# Changing a nanobody against a steroid delta-isomerase

The target is a steroid delta-isomerase from Propionibacteriales, possibly a single domain of the full protein.

Target sequence: MPTRDQVEATVRQYVDAVGRQDLDATVALFAELARQEDPVGTPPNVGREAIRAFFTRANGVPFTTTLTGPLLVTGDHAAVHFTIEVDTGRAEPMVVRVIDLIRVDEDGLIADLRAVVDAG

Starting nanobody (VHH) sequence: QVQLVESGGGLVQAGGSLKVSCAASGRTSRVYIMAWFRQAPGKEREFVSGITLFGNTDYADSVKGRFTISRDNTKNTVSLQMDSLKPEDTAVYYCAAGERYGAVGPDEGDYGYWGQGTQVTVSS

Predicted complex (target, then binder):
């Protein structure tokens, strides 16, 4: 069982790496056989190769992330609320609101991620 | 609201290639999903391909490997590169867009905005 501090650190590192669009840092936070359903209701990406492909595509557009609510931790699970602001080069950015439900394994790596995405 | 304008349709020989494009204008800050549908004479409109804001794609089985969807969020455009065209690809191609960031796929109800369509004709 990971500690609360490990779970929190992993999740904060994830949101930060995603917001910096640091592909290698982002993928390194996932367990080798991690499952990412992002958003929920879509086919999951399983394993680092599929997860890397997902973030390679996403990083093709410039964006930033901002934590926008409490980071909640119960055991090896966390729920994190954040926004993604996409820089379109226009006056009004596109804003995506996300809650990720994340399970962290014994090594402090993301084993399961399910993203609830609400555009408003 | 959101207006969608398709372009790039035309006549092409079987085996050839064509690119159709769609520009979104108006209140585009919530256009999270975009897709192409097509309708051949006498047939129901069918899903061709869709793409999310972050580049996740889906394709109808009939076009996989031949068609490639792409999206430029800076210009609010979506394009469909159509290679290895067949006479059965002849249809009016419609651009569609939705504000719900969920799945891209065949459910027309997910797309609140539609273009007028562009004709693609593939001769044998």
């Amino acid at each position: 069982m990971p500690t609360r501090d490990q779970v929190e650190a992993t999740v904060r590192q994830y949101v930060d790496a995603v917001g910096r669009q640091d592909l290698d840092a982002t993928v390194a936070l996932f367990a080798e056989l991690a499952r990412q359903e992002d958003p929920v209701g879509t086919p999951p990406n399983v394993g680092r190769e599929a997860i890397r492909a997902f973030f390679t595509r996403a990083n093709g557009v410039p964006f930033t992330t901002t934590l926008t609510g409490p980071l909640l931790v119960t055991g090896d699970h966390a729920a994190v609320h954040f926004t993604i602001e996409v820089d379109t080069g226009r006056a009004e950015p596109m804003v995506v609101r996300v809650i990720d439900l994340i399970r962290v394994d014994e090594d402090g790596l993301i084993a399961d991620l399910r993203a609830v995405v609400d555009a408003g | 609201q959101v207006q969608l304008v398709e372009s790039g349709g035309g006549l092409v020989q079987a085996g050839g290639s064509l690119k159709v494009s769609c520009a979104a204008s108006g209140r585009t800050s919530r256009v999270y999903i975009m897709a192409w549908f097509r309708q051949a004479p006498g047939k129901e409109r069918e899903f061709v391909s869709g793409i999310t804001l972050f580049g996740n794609t889906d394709y109808a089985d009939s076009v996989k490997g031949r068609f490639t969807i792409s999206r430029d969020n800076t210009k609010n455009t979506v394009s469909l590169q159509m290679d290895s065209l067949k006479p059965e690809d002849t249809a009016v191609y419609y651009c569609a867009a939705g504000e719900r960031y969920g799945a891209v796929g065949p459910d027309e109800g997910d797309y609140g905005y539609w273009g007028q369509g562009t004709q693609v004709t593939v001769s044998s």

Numbering runs sequentially along each chain, with no antibody scheme. The target's site is largely hydrophobic, with F63, I84, V86, M94, V96 and V117 on strands. Nearby are helix residues F54, R57 and A58 and loops carrying P39, P43, E92 and A119. All structures and binding effects here are computed, not observed.

The starting design is the first running best. It meets the site mainly through Y32 in CDR1, residues 53 to 56 in CDR2, and Y101 in CDR3.

## Trial 1: T28D, G55W, N56T

The binder with T28D, G55W and N56T is predicted to underperform the running best by far. Before the changes, binder T28 grazes target M94, the G55 backbone and N56 both hydrogen-bond to target R57, and N56 rests against target F54. The variant has no reliable pose, so no single change can be blamed.

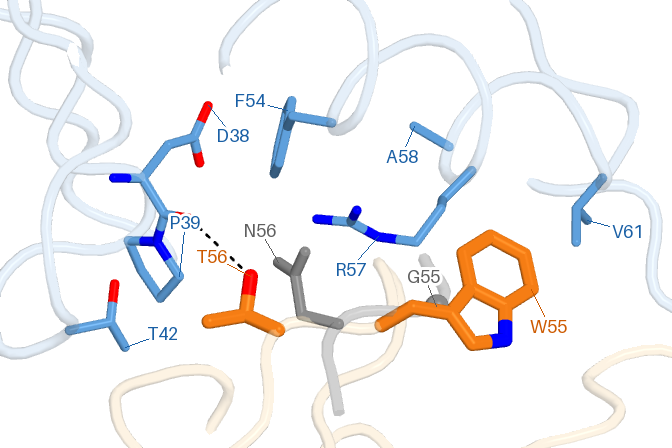
Binder N56T and G55W near target F54, R57 and V61, with old side chains gray, new ones orange and target residues blue. Here and below, any dashes link polar atoms that lie close in one sampled model; some don't hold up in repeat predictions, and the text doesn't count them.

## Trial 2: L53V, G55W

With L53V and G55W, the prediction is a large regression from the running best. Valine shortens a side chain that lies against target M94, while tryptophan puts a large ring on a flexible glycine. CDR2 may not accommodate this combination, but the model cannot place the variant confidently enough to tell.

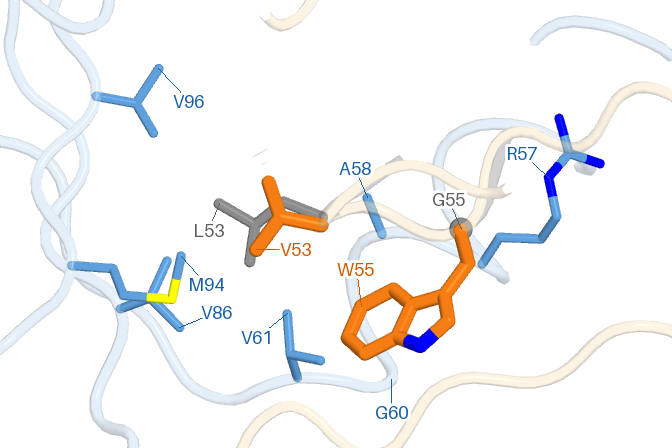
Binder G55W and L53V, laid onto the earlier design's pose, near target R57, V61 and M94.

## Trial 3: G26Y, Y32W, Y101H

For G26Y, Y32W and Y101H, predicted binding suffers. Binder G26 has no steady contact to lose. Binder Y32, however, lies against target M94, V96 and A119 and hydrogen-bonds to the V95 backbone, while binder Y101 covers target P39 and V117. The new pose is uncertain, but neither replacement ring reproduces tyrosine's shape and hydroxyl.

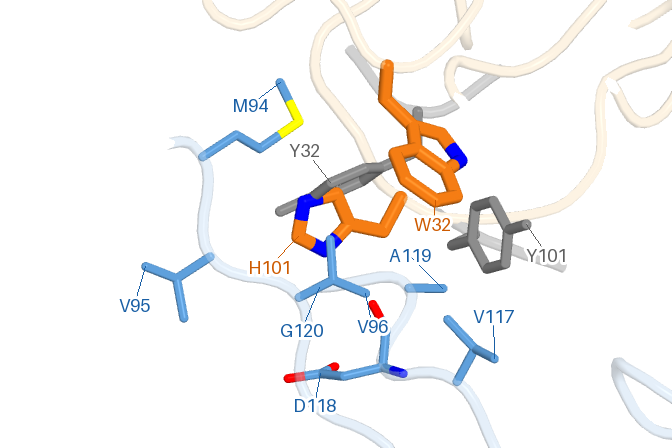
Binder Y32W and Y101H beside target M94, V95, V96, V117 and A119.

## Trial 4: S29N, F54W, Y101T

The binder with S29N, F54W and Y101T is expected to underperform the running best. Binder S29 originally hydrogen-bonds to target E92, and binder F54 sits among target A58, F63, I84, V86 and V96. Tryptophan may crowd that hydrophobic pocket, and threonine at 101 may fall short of the target, though no dependable pose confirms either idea.

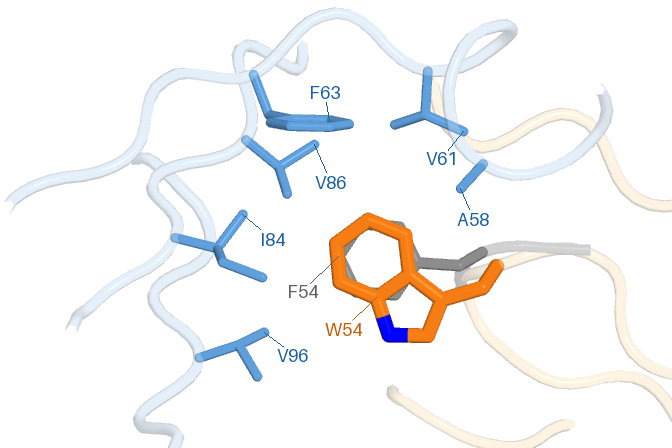
Binder F54W among target A58, F63, I84, V86 and V96.

## Trial 5: S29K, Y32T, N56D

S29K, Y32T and N56D give a large predicted regression. In principle, binder K29 could pair with target E92 and binder D56 with target R57, but no convincing pose emerges. Losing the ring and long reach of binder Y32 may cost more than those charges could offer.

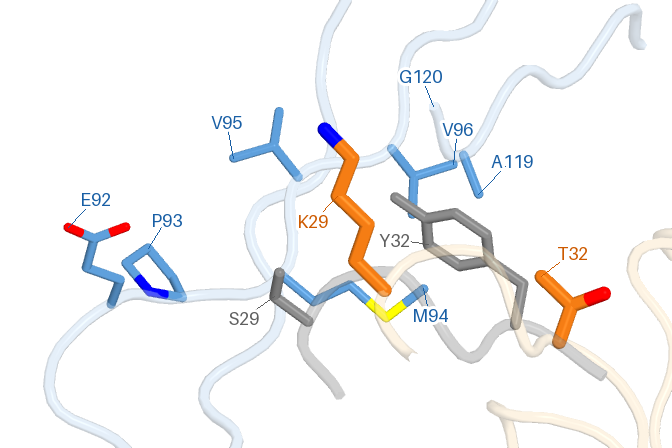
Binder Y32T and S29K near target E92, M94, V95 and V96.

## Trial 6: T28F, G55W, N56E

With T28F, G55W and N56E, modelled binding suffers greatly, and the pose is unresolved. Both CDR2 changes alter residues that hydrogen-bond to target R57, while the CDR1 change adds bulk at a marginal contact. G55W has now appeared in three losing variants, though never alone. The starting design remains the running best.

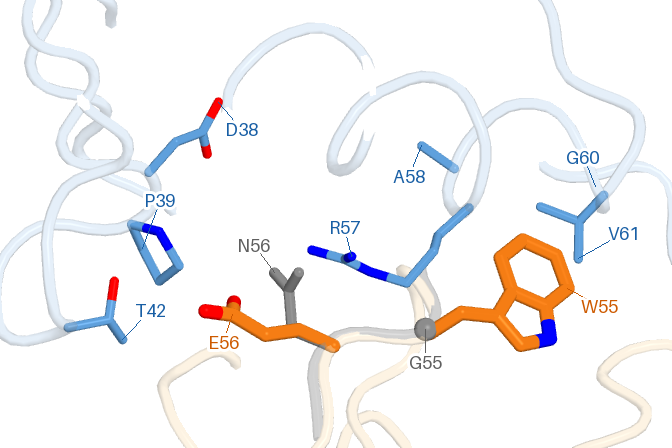
Binder N56E and G55W, laid onto the earlier design's pose, near target T42, R57 and V61.

## Trial 7: T28D, F54L, D58N

The binder with T28D, F54L and D58N is predicted to outbind the running best. Binder D28 has no steady contact. L54 keeps only target I84 from phenylalanine's pocket contacts, and loses the backbone hydrogen bond to target A58. Binder N58, now neutral, reaches target P43.

Elsewhere, binder Y101 gains target A119 and binder A103 gains target G41, while the hydrogen bonds from binder S29 and N56 disappear. The binder may be settling differently, but no one change can take the credit. All three carry forward.

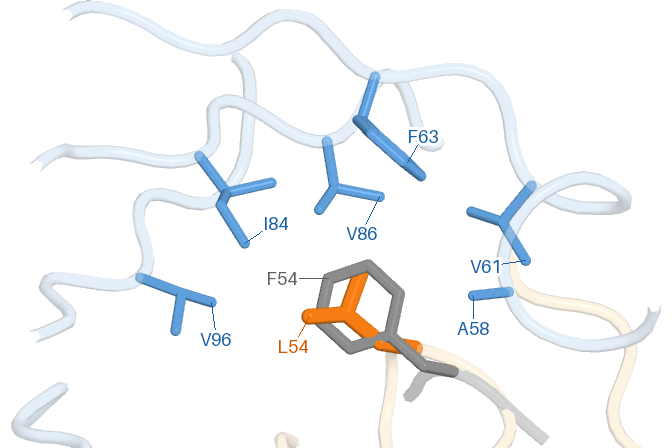
Binder F54L among target A58, F63, I84, V86 and V96.

## Trial 8: L53V, G102S

L53V and G102S bring a predicted improvement on the running best. In CDR2, leucine touches target V86 and M94, whereas valine keeps only M94. In CDR3, S102 gives up glycine's faint contact with target P39.

The binder's framework N73 gains a backbone hydrogen bond to target R90, and binder Y101 trades target P39 for D118. Binder G55 loses its bond to target R57. These contacts do not clearly explain the gain. Both changes carry forward.

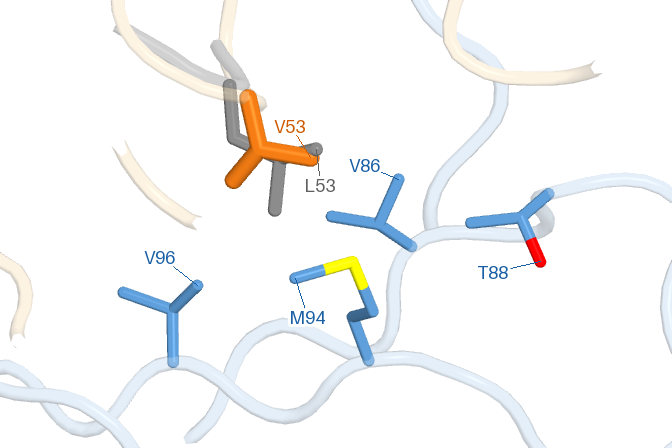
Binder L53V beside target V86, T88, M94 and V96.

## Trial 9: R30S, Y32D, T57P

For R30S, Y32D and T57P, predicted binding suffers badly, with no trustworthy pose. Binder R30 and T57 only brush the target beforehand, whereas Y32 lies along target M94, V95, V96 and A119. Aspartate would put a charge against that nonpolar surface, and proline could also distort CDR2.

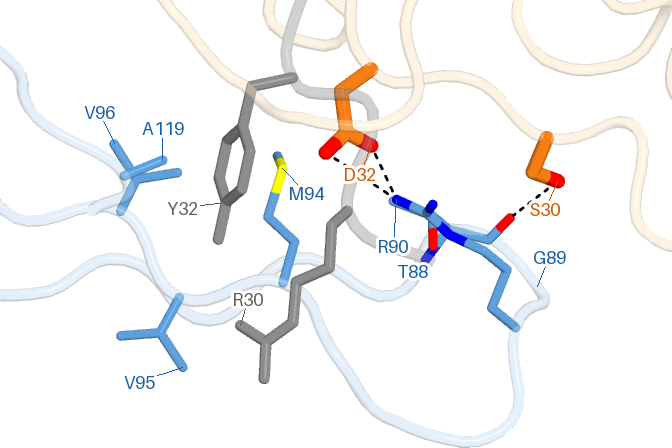
Binder Y32D and R30S near target R90, M94, V95 and V96.

## Trial 10: L54R, Y101R, A103S

The binder with L54R, Y101R and A103S is expected to fall far below the running best. In the running best, binder L54 contacts target I84, V86 and V96, Y101 spans target V96, V117, D118 and A119, and A103 meets target G41. The variant cannot be placed reliably. Burying arginine among hydrophobic residues is a plausible cost.

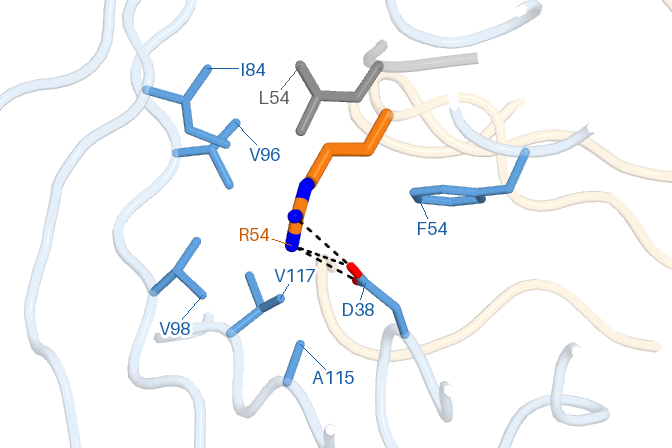
Binder L54R near target D38, F54, I84 and V96.

## Trial 11: S29Q, L54I, Y101T

S29Q, L54I and Y101T produce a large computed regression. Binder Q29 skims target R90 and M94, as serine does. I54 retains target I84 but loses V86 and V96, and T101 keeps only a faint touch on target A119. Both of these residues branch close to the backbone, which probably limits their reach across the hydrophobic surface.

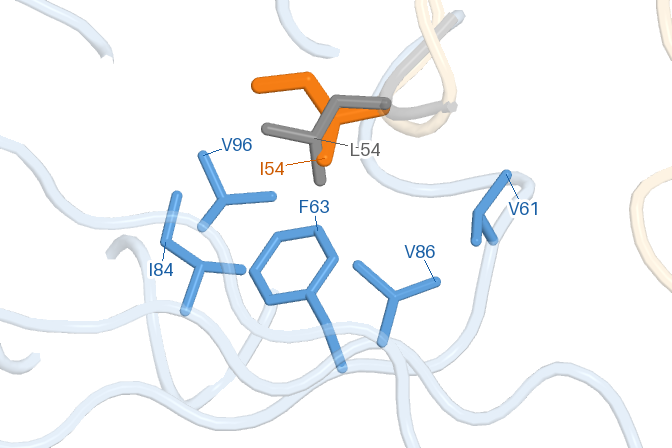
Binder L54I among target F63, I84, V86 and V96.

## Trial 12: G55W, N56T, D110N

With G55W, N56T and D110N, predicted binding improves. Where glycine only grazes target R57 and V61, W55 lies against both and makes a backbone hydrogen bond to R57. Binder T56 keeps asparagine's contact with target F54. Position 110 in CDR3 has no steady contact before or after, and binder Y101 loses target D118.

G55W and N56T also appear in losing trial 1, so their value seems to depend on context. The smaller residues now at binder 53 and 54 may let the loop seat tryptophan, although other positions differ too. All three changes carry forward.

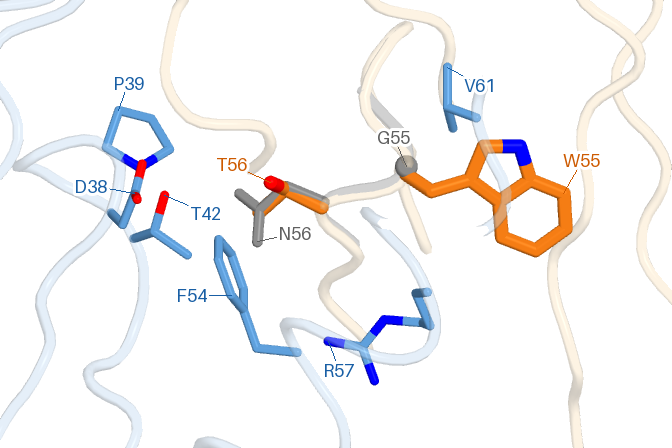
Binder N56T and G55W near target P39, F54, R57 and V61.

## Trial 13: Y32F, V53I, R100E

The binder with Y32F, V53I and R100E is predicted to trail the running best by a wide margin. Lacking the hydroxyl, F32 loses the bond to target V95 and retains only A119. I53 keeps target M94 but loses V86, which valine reaches in the running best.

In CDR3, E100 removes arginine's salt bridge with target D118 and may repel that acid. The binder's framework T74 also loses its backbone bond to target R90. Any of these losses could contribute.

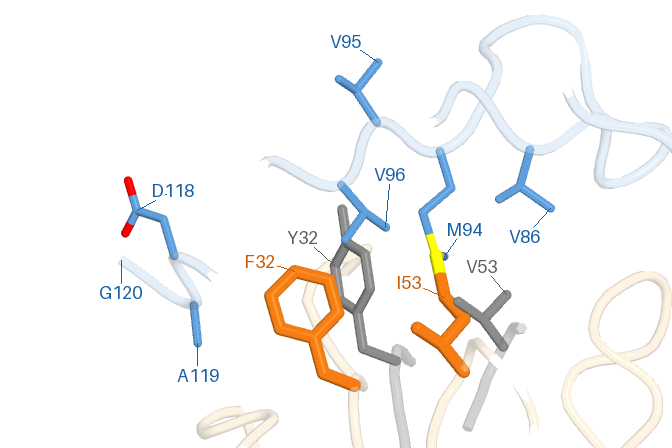
Binder Y32F and V53I near target V86, M94, V95 and A119.

## Trial 14: Y32H, N58D, Y101R

Y32H, N58D and Y101R yield a large predicted regression and no settled pose. Both tyrosines give way to more polar residues, which probably suit the target's surface around V96 less well. Binder position 58 also regains a negative charge where asparagine meets target P43.

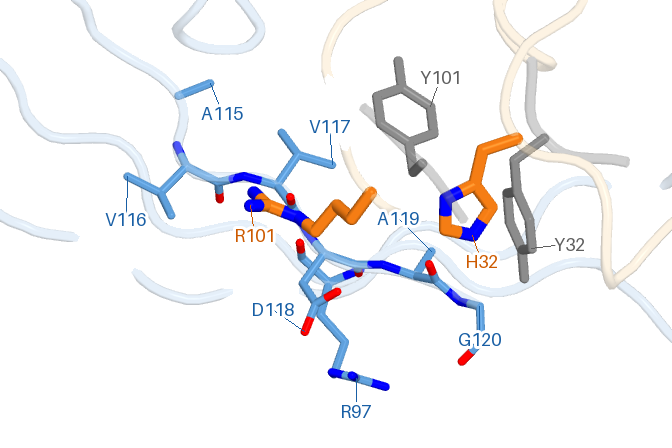
Binder Y101R and Y32H, laid onto the earlier design's pose, near target V117, D118 and A119.

## Trial 15: N58A, R100T, Y101M

For N58A, R100T and Y101M, modelled binding suffers greatly. Binder A58 no longer reaches target P43, and T100 cannot form the salt bridge with target D118. M101 keeps target V96 and V117 but loses P39 and A119, including the backbone hydrogen bond to A119. Binder W55 also loses its bond to target R57, and binder A103 leaves target G41. Hydrophobicity alone may not replace tyrosine's broad ring.

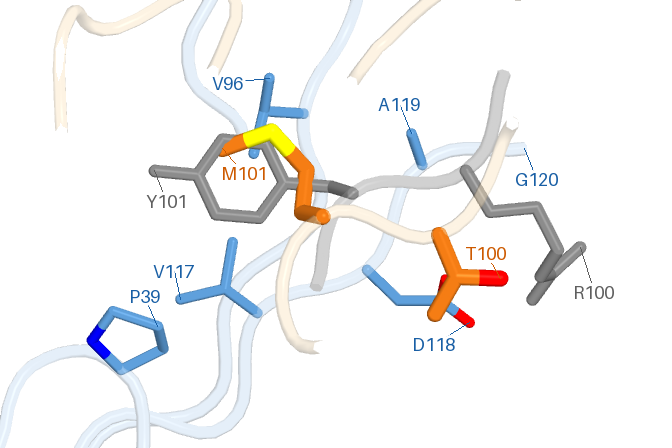
Binder Y101M and R100T near target P39, V96, V117, D118 and A119.

## The overall best

The trial 12 design is the overall best, with a confidently modelled interface and far better predicted binding than the start. It carries T28D, L53V, F54L, G55W, N56T, D58N, G102S and D110N.

Final sequence: QVQLVESGGGLVQAGGSLKVSCAASGRDSRVYIMAWFRQAPGKEREFVSGITVLWTTNYADSVKGRFTISRDNTKNTVSLQMDSLKPEDTAVYYCAAGERYSAVGPDEGNYGYWGQGTQVTVSS

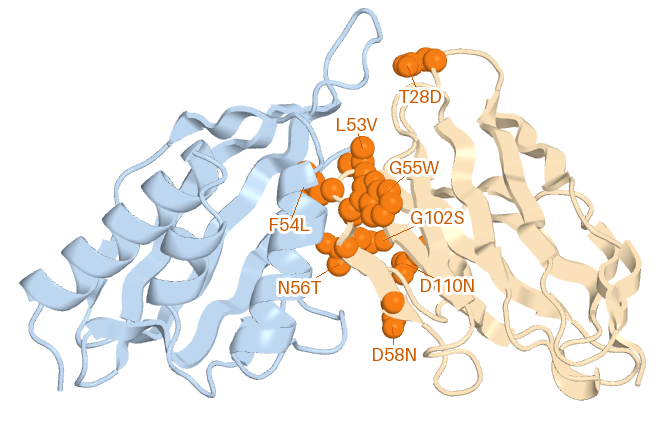
The final complex, with the target pale blue, the binder pale orange and side chains that differ from the start as orange spheres.

## What the target wants

The predictions favor a hydrophobic center flanked by aromatic residues. In CDR2, that means leucine at binder 54, among target F63, I84, V86 and V96, and compact valine at 53, against target V86 and M94. In that setting, binder W55 covers target R57 and V61, T56 meets target F54, and neutral N58 meets target P43.

They also favor tyrosine at binder 32 and 101, each combining broad packing with a hydrogen bond to the target's backbone, at V95 and A119 respectively. At the rim, binder R30 and R100 pair with target E92 and D118, while the binder's framework N73 and T74 engage the target loop at T88 and R90.

The predictions argue against replacing either tyrosine, putting tryptophan, arginine or isoleucine at binder 54, or removing the positive charge at 100. Every trial combines changes, so these preferences are inferences about positions that act together.